The starting design, a 114-residue nanobody, had no well-defined place on its target: the modelling could not seat it with confidence. That target was a pentatricopeptide repeat-containing protein from Acer, possibly just one domain of it.

Target sequence: MKARGLRPCLQIYNSIIHGYSRNGKFDEALLFLEEMKEINLARHTDTYGGLIQAYGKHKMYDEISTCLKNMKLGGCSPNYITYNLLIREFARGGLLERMERLQKSMLLKRMHLQSSTTCLPCSRFT

Starting nanobody: QVQLVESGGGLVQAEGSLRLSCLVSGDVDNIDVAGWYRQAPGKQREFVARIFSSGRIDYADSVRGRFTISKDNSKKTLYLQMGSLQPEDTAVYYCRLAGFGLYWGQGTQVTVSS

Structure prediction before any mutation:
């Protein structure tokens, strides 16, 4: 079914990145993520959330931590959904110390979901 | 601050070889992809070769089999070994690192005479 004209470049990039990631093709997914940076296309928290979930499914837990670091450094604040995904994937992987650290971090920070839905710079798609 | 400095360019006869080096200085975090691009006079910059953090290597079709990309993490250096050079390979060659940020070198000229 064709999408309406409300399908901006962000949705296309997210679909490609998540499709590659689900299939374990993370090198390809990273190339598209970098293309988004080069054209200043905003990354959404969903962009990183899909990567985190895919890394967890492939038991790539160090990559989850790197993804979270890059998300924060790129100006995209993790939201409540992001932290719940992290906790779930670390728990599934038996990484209890990392999981507990995240749970403590959530309690101290109070999550602000609306303020972390897009990364800076976010110009032409929202 | 991260700086990339290319070296090893110059003038070489057709069928010759050159090795380009890209020295990385400064604190470089979480590099996902490192690679080489080139720009011939009057043309757009084009991809040449890249190494992913996974160890996978990609080459442009025009250089596959003739060029070899490599890196030495202890020396913080990215290399491009160029063999069987042709006049069409004449360009300014740039190294590029991509991760949290995007970093480009200033470029080094490679000129291949016929």
């Amino acid at each position: 079914m064709k999408a309406r004209g409300l399908r901006p470049c962000l949705q296309i990039y997210n679909s490609i990145i998540h499709g590659y990631s689900r299939n374990g093709k993370f090198d390809e997914a990273l190339l598209f993520l970098e293309e988004m940076k080069e054209i200043n296309l905003a990354r959404h928290t969903d962009t990183y959330g899909g990567l985190i979930q895919a890394y967890g499914k492939h038991k790539m837990y160090d990559e989850i931590s790197t993804c979270l670091k890059n998300m924060k450094l790129g100006g995209c604040s993790p939201n409540y959904i992001t932290y719940n995904l992290l906790i779930r994937e670390f728990a599934r992987g038996g990484l209890l110390e990392r999981m507990e650290r995240l749970q403590k971090s959530m309690l101290l920070k109070r999550m602000h979901l609306q303020s972390s839905t897009t990364c800076l710079p976010c110009s032409r798609f929202t | 601050q991260v700086q990339l400095v290319e070296s090893g360019g110059g003038l070489v006869q057709a069928e010759g070889s050159l090795r380009l080096s890209c020295l990385v200085s400064g604190d470089v975090d979480n590099i996902d992809v490192a690679g080489w691009y080139r720009q011939a006079p009057g043309k757009q910059r084009e991809f040449v070769a890249r190494i992913f953090s996974s160890g996978r290597i990609d080459y442009a079709d025009s250089v596959r089999g003739r060029f070899t990309i490599s890196k030495d993490n202890s020396k913080k250096t990215l290399y491009l070994q160029m063999g069987s050079l042709q006049p069409e390979d004449t360009a300014v060659y740039y190294c590029r690192l991509a991760g949290f940020g995007l970093y480009w070198g200033q470029g080094t000229q490679v000129t291949v005479s016929s």

All structures and binding effects described here were computed, not measured. Residues are numbered sequentially along each chain, without an antibody scheme, and mutations always refer to the nanobody.

Round 1 combined D32E in CDR1 with A98L/L102Y in CDR3, and was inferior to the start by the score. All three side chains grew, but neither design docked convincingly, so there were no reliable contacts to explain the difference. The start remained the incumbent.

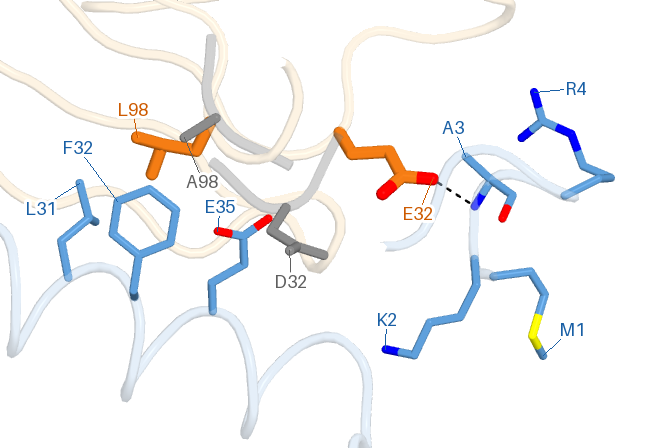
D32E/A98L near target L31, F32 and E35, with the old binder laid onto the new pose; old side chains are gray, new ones orange and target residues blue. Only one of the repeated predictions is pictured each time, with dashes for its possible hydrogen bonds; the description keeps to bonds found in a majority of the models.

Round 2 made F100Y in CDR3, which was predicted to bind better. A defined pose emerged, with Y100 lying against target N70, L73 and G74. An aromatic ring with a polar tip plausibly suits this mix of amide and nonpolar surface, although no specific bond from the added hydroxyl was evident. This became the incumbent.

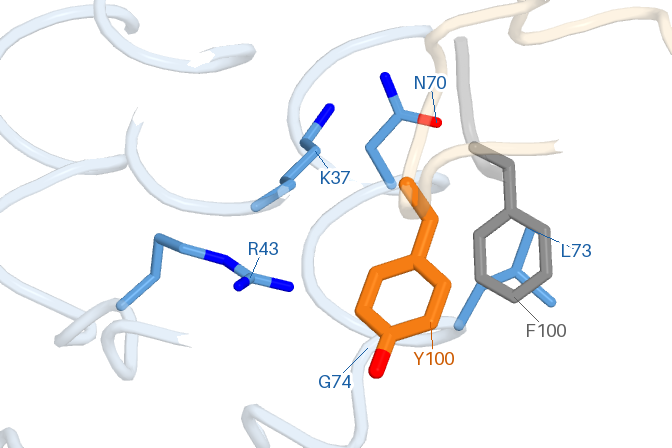
F100Y with target K37, R43, N70, L73 and G74.

In round 3, D27E in CDR1 and S53F in CDR2 together underperformed badly in silico. The nanobody's D27 had only grazed target K69, and its S53 target L30, yet the variant could no longer be placed reliably. Positions at the rim may still restrict size or shape, though either mutation could have been responsible.

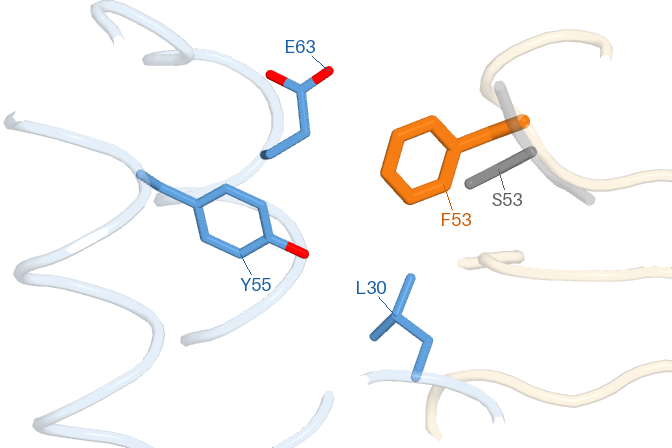
S53F with target L30, Y55 and E63.

Round 4 brought D32G/A98V, a pair far inferior by the score. Nanobody D32 had rested against target L30 and A98 against target E34; afterwards the docking was uncertain. Glycine removes a contacting side chain and loosens the backbone, while valine branches close to it, and either might have unsettled the loops.

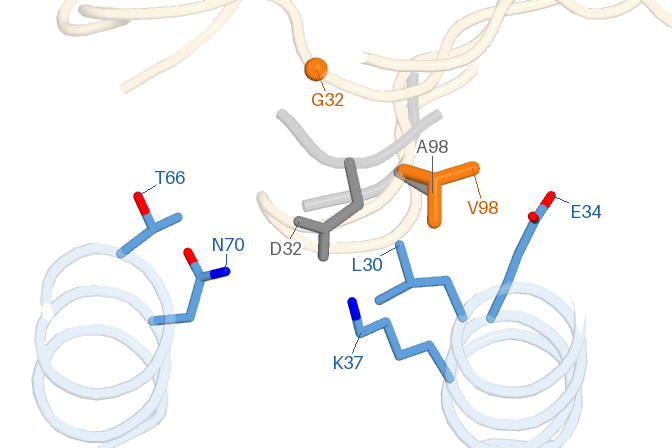
D32G/A98V laid onto the earlier design's pose, with target L30, E34, K37, T66 and N70.

Round 5 tested A98F alone, and it was predicted to bind much worse. Where alanine's methyl had met target E34, the phenyl ring left the model without a credible binding mode. With these particular neighbours, the larger side chain apparently could not be accommodated.

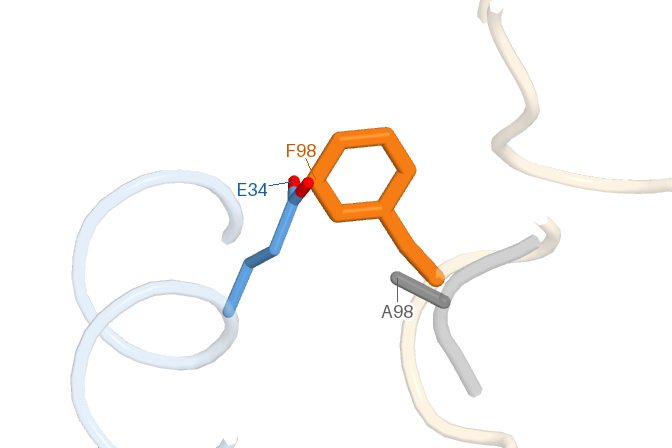
A98F laid onto the earlier design's pose, beside target E34.

F52H, in CDR2, was the mutation in round 6 and underperformed by a wide margin in silico. F52 had covered target D27 and L31, and with histidine no dependable pose remained. The smaller, more polar ring was probably a poor substitute against the leucine.

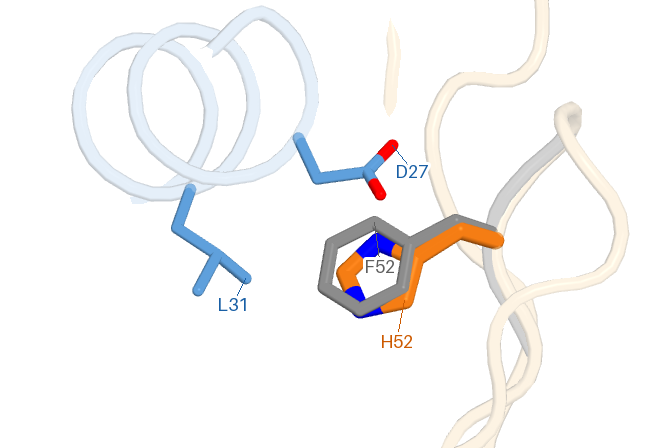
F52H laid onto the earlier design's pose, with target D27 and L31.

Round 7 paired S53R in CDR2 with G101M in CDR3 and proved superior by the score. Position 53 traded a glancing contact with target L30 for one with T66, while position 101 brushed target K37 both before and after. Such faint contacts did not explain the gain or apportion it. The incumbent now carried S53R/F100Y/G101M.

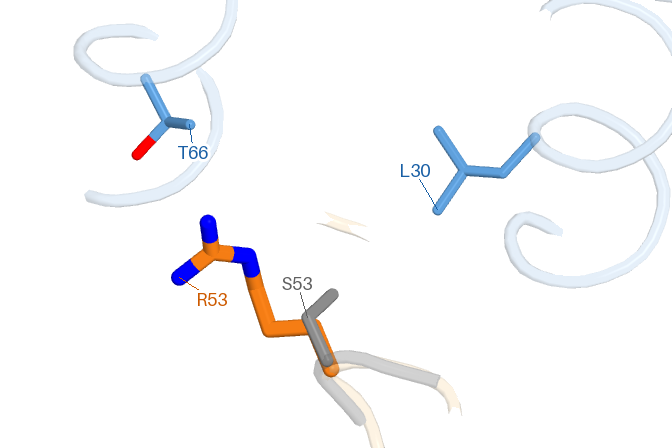
S53R with target L30 and T66.

For round 8 the mutation was R96D in CDR3, and predicted binding was far worse. R96 had formed salt bridges with both E34 and E38 of the target, and the variant lost its defined placement. Aspartate would remove both bridges and bring a negative charge toward two carboxylates, a likely explanation for so large a drop.

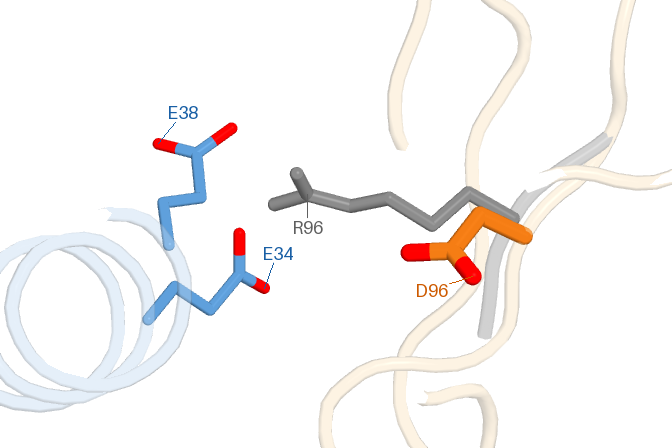
R96D laid onto the earlier design's pose, facing target E34 and E38.

Round 9 changed CDR2 with F52N/R56K, which underperformed the incumbent in silico. The nanobody adopted a different pose. N52 touched and hydrogen-bonded to target E38, abandoning the phenylalanine's site on D27 and L31. R56 had lain along target D27 and formed a salt bridge with E28, whereas K56 found no consistent partner. Keeping the charge at 56 was not enough to hold the arrangement once the ring at 52 was also gone.

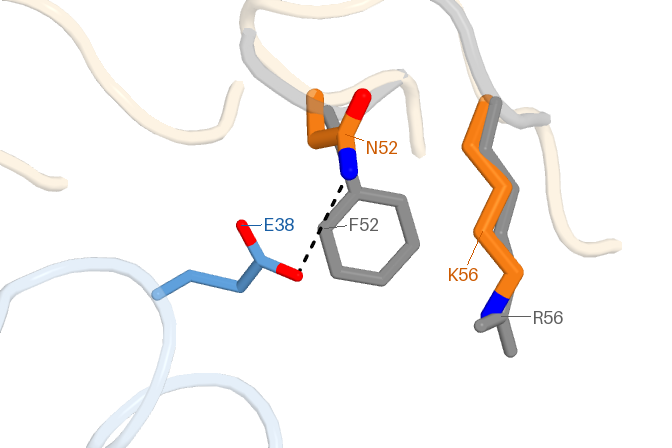
F52N/R56K near target E38, with the old binder laid onto the new pose.

N30S/R56S/L102Y, one mutation in each CDR, made up round 10 and was markedly inferior by the score. N30 had nestled against target N70 with two hydrogen bonds, one involving backbone. R56 had held target D27 and E28, and L102 had leaned on target K37 and E38. The variant had no trustworthy pose; the serines probably lacked the reach of their predecessors, but three contacts were disturbed at once.

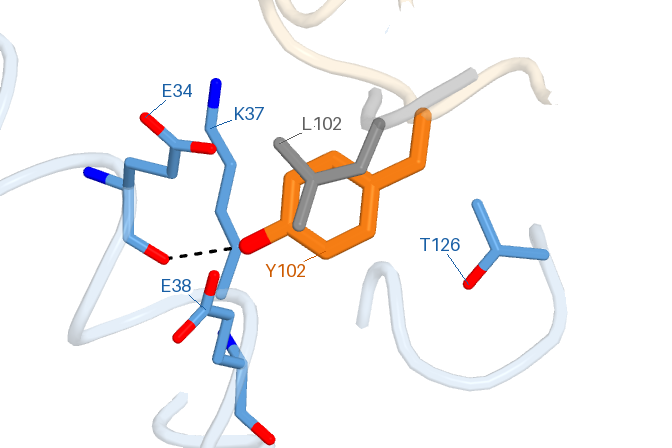
L102Y with target E34, K37, E38 and T126.

Round 11 reworked CDR3 with G99T/Y100V/L102F, and the result was predicted to bind much worse. G99 had made a backbone hydrogen bond to target K37, and Y100 one to N70 while covering N70, L73 and G74. L102 had sat against target K37 and E38. None of this could be modelled confidently afterwards. Losing the ring at 100 may have mattered, as may crowding at 102 or two beta-branched residues in a row.

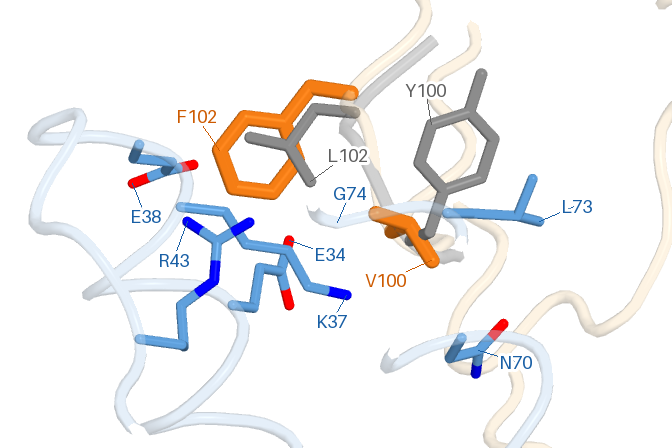
Y100V/L102F with target E34, K37, E38, R43, N70, L73 and G74.

In round 12, S54Y/G99K/Y100F was inferior by the score. S54 had hydrogen-bonded to target D27; Y54 made a backbone bond there and spread over target F26, D27, L30 and M60. K99 preserved the backbone bond to target K37. F100 stayed on target L73 and G74 but left N70, its backbone bond switching to R43.

Elsewhere, nanobody N30 reached target T66, and D32 and R50 gained salt bridges to target K37 and E34 respectively. However, N30 lost its backbone bond to target N70, D32 lost its hydrogen bond to the same residue, and R50 came off target L31. The new contacts seemingly did not repay the weakened hold around N70.

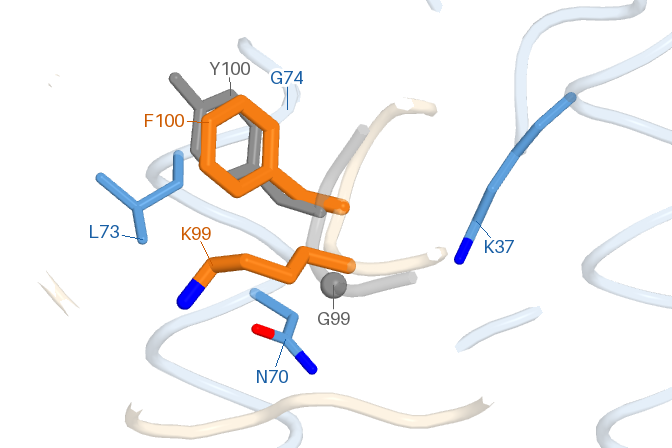
G99K/Y100F with target K37, N70, L73 and G74.

Round 13 introduced D27N/R56E, which underperformed severely in silico. In the incumbent, the nanobody's D27 formed a salt bridge with target K69, and R56 one with target E28. The variant could not be docked with any assurance. Neutralizing one charge and reversing the other would break both pairs, and glutamate at 56 would probably be repelled by the target's D27 and E28.

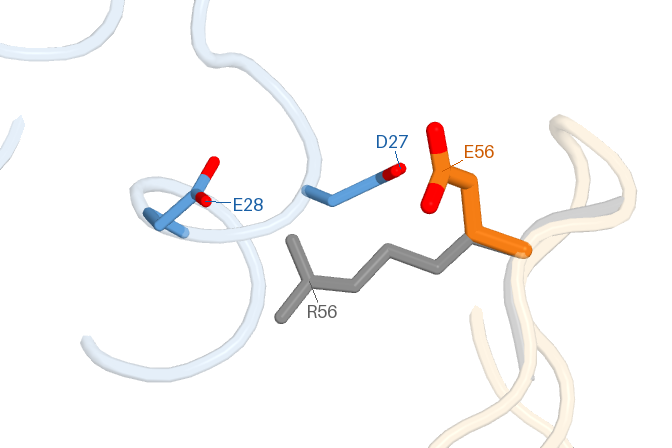
R56E laid onto the earlier design's pose, with target D27 and E28.

R53K/Y100F, in round 14, was predicted to bind worse. K53 lost the arginine's light touch on target T66. F100 still covered target N70, L73 and G74, but without the backbone bond to N70. Nanobody N30 gained contact with T66 while losing both its hydrogen bonds to N70, and the bridge from nanobody D27 to target K69 disappeared. As in round 12, phenylalanine at 100 accompanied a looser network around N70, suggesting that tyrosine helped position both loops.

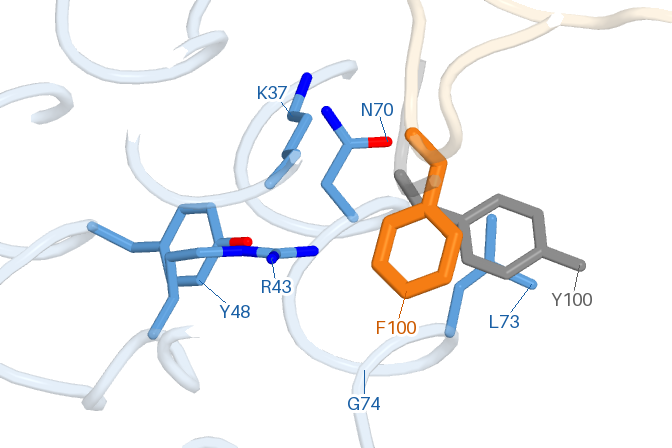
Y100F with target K37, R43, Y48, N70, L73 and G74.

Round 15 combined D32R/Y100F and came out far inferior by the score. D32 had touched target L30 and hydrogen-bonded to N70, which Y100 also engaged, and the variant had no settled pose. Since the two preceding Y100F variants had still docked, the long, positive arginine was the likelier source of the extra damage, though it was not tested alone.

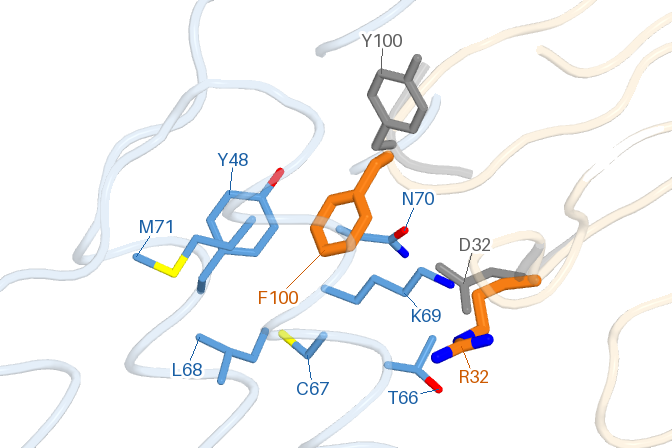
D32R/Y100F laid onto the earlier design's pose, with target Y48 and T66 through M71.

Round 16 tried N30T/D32R/R96N, and this variant was predicted to bind far worse. The mutations replaced both CDR1 residues that hydrogen-bonded to target N70, along with the arginine bridging target E34 and E38. No reliable pose survived. Neutral asparagine cannot form those salt bridges, which fits round 8, but the CDR1 changes could also have contributed.

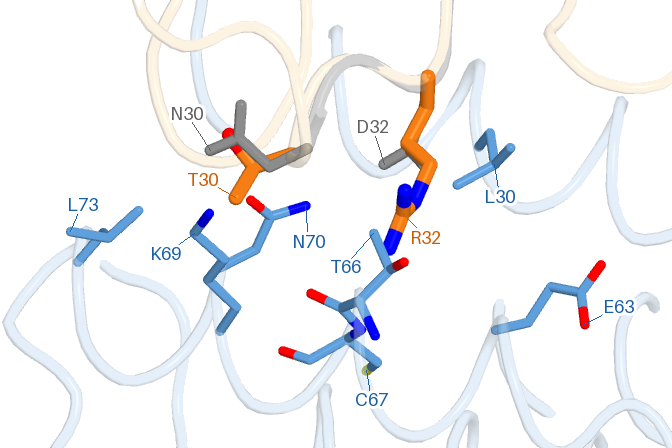
N30T/D32R laid onto the earlier design's pose, with target L30, E63, T66, K69 and N70.

In round 17, D32E/V33I/A98F outperformed the incumbent in silico. E32 kept the contact with target L30 but gave up the hydrogen bond to N70. In CDR1, V33 had touched only target E34, whereas I33 reached L30, L31 and E34. F98 extended the alanine's contact with target E34 to L33 and K37. Y100 added a backbone bond to target R43, while the bridge from nanobody D29 to target K69 and the backbone bond from G99 to target K37 were lost.

Broader nonpolar burial plausibly outweighed those losses, and all three mutations were kept. A98F had been very damaging in round 5, and D32E had belonged to the inferior variant of round 1, so context evidently mattered. Here A98F had both its two new partners and S53R/G101M, and which made the difference was unresolved.

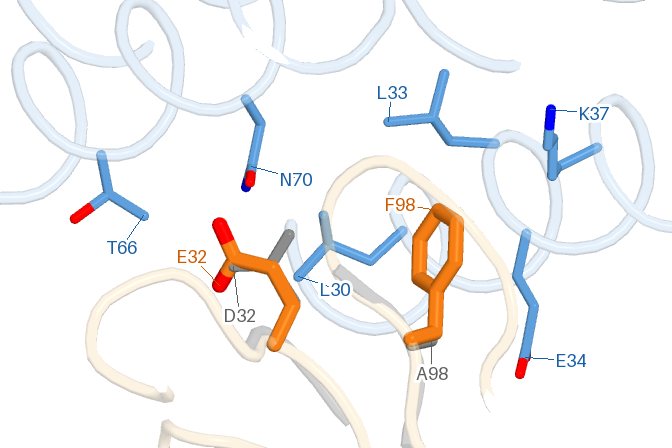
D32E/A98F with target L30, L33, E34, K37, T66 and N70.

The best design overall was this one, D32E/V33I/S53R/A98F/F100Y/G101M. It was predicted to bind far better than the start, with moderate confidence in the modelled interface.

Final nanobody: QVQLVESGGGLVQAEGSLRLSCLVSGDVDNIEIAGWYRQAPGKQREFVARIFRSGRIDYADSVRGRFTISKDNSKKTLYLQMGSLQPEDTAVYYCRLFGYMLYWGQGTQVTVSS

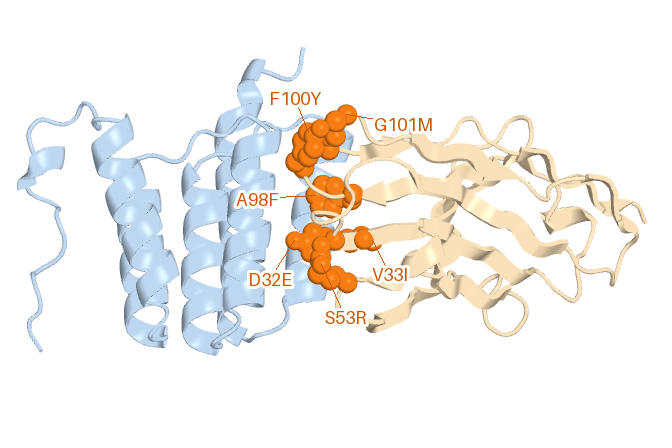
The whole final complex, with the target pale blue, the nanobody pale orange and side chains differing from the start as orange spheres.

Taken together, the predictions favored a binder spanning two helical stretches of the target, D27 to E38 and T66 to G74. On the first, they favored nonpolar cover for target L30, L31 and L33, supplied by I33, F52 and F98 with help from E32 and R50, and leucine at 102 against target E34, K37 and E38. The acidic residues called for arginines, R96 for target E34 and E38 and R56 for target E28, with S54 hydrogen-bonding to target D27. On the second stretch, the preferred partners were tyrosine at 100 over target N70, L73 and G74, asparagine at 30 bonding to N70, and aspartate at 27 opposite K69.

The clearest things to avoid, by these predictions, were an acid at 96, a polar replacement for F52, reversion of Y100 to phenylalanine, and a large ring at 98 without suitable accompanying changes. Replacing R56, putting an aromatic at 102 and having glycine or arginine at 32 were also disfavored, though each was seen only in combination with other mutations.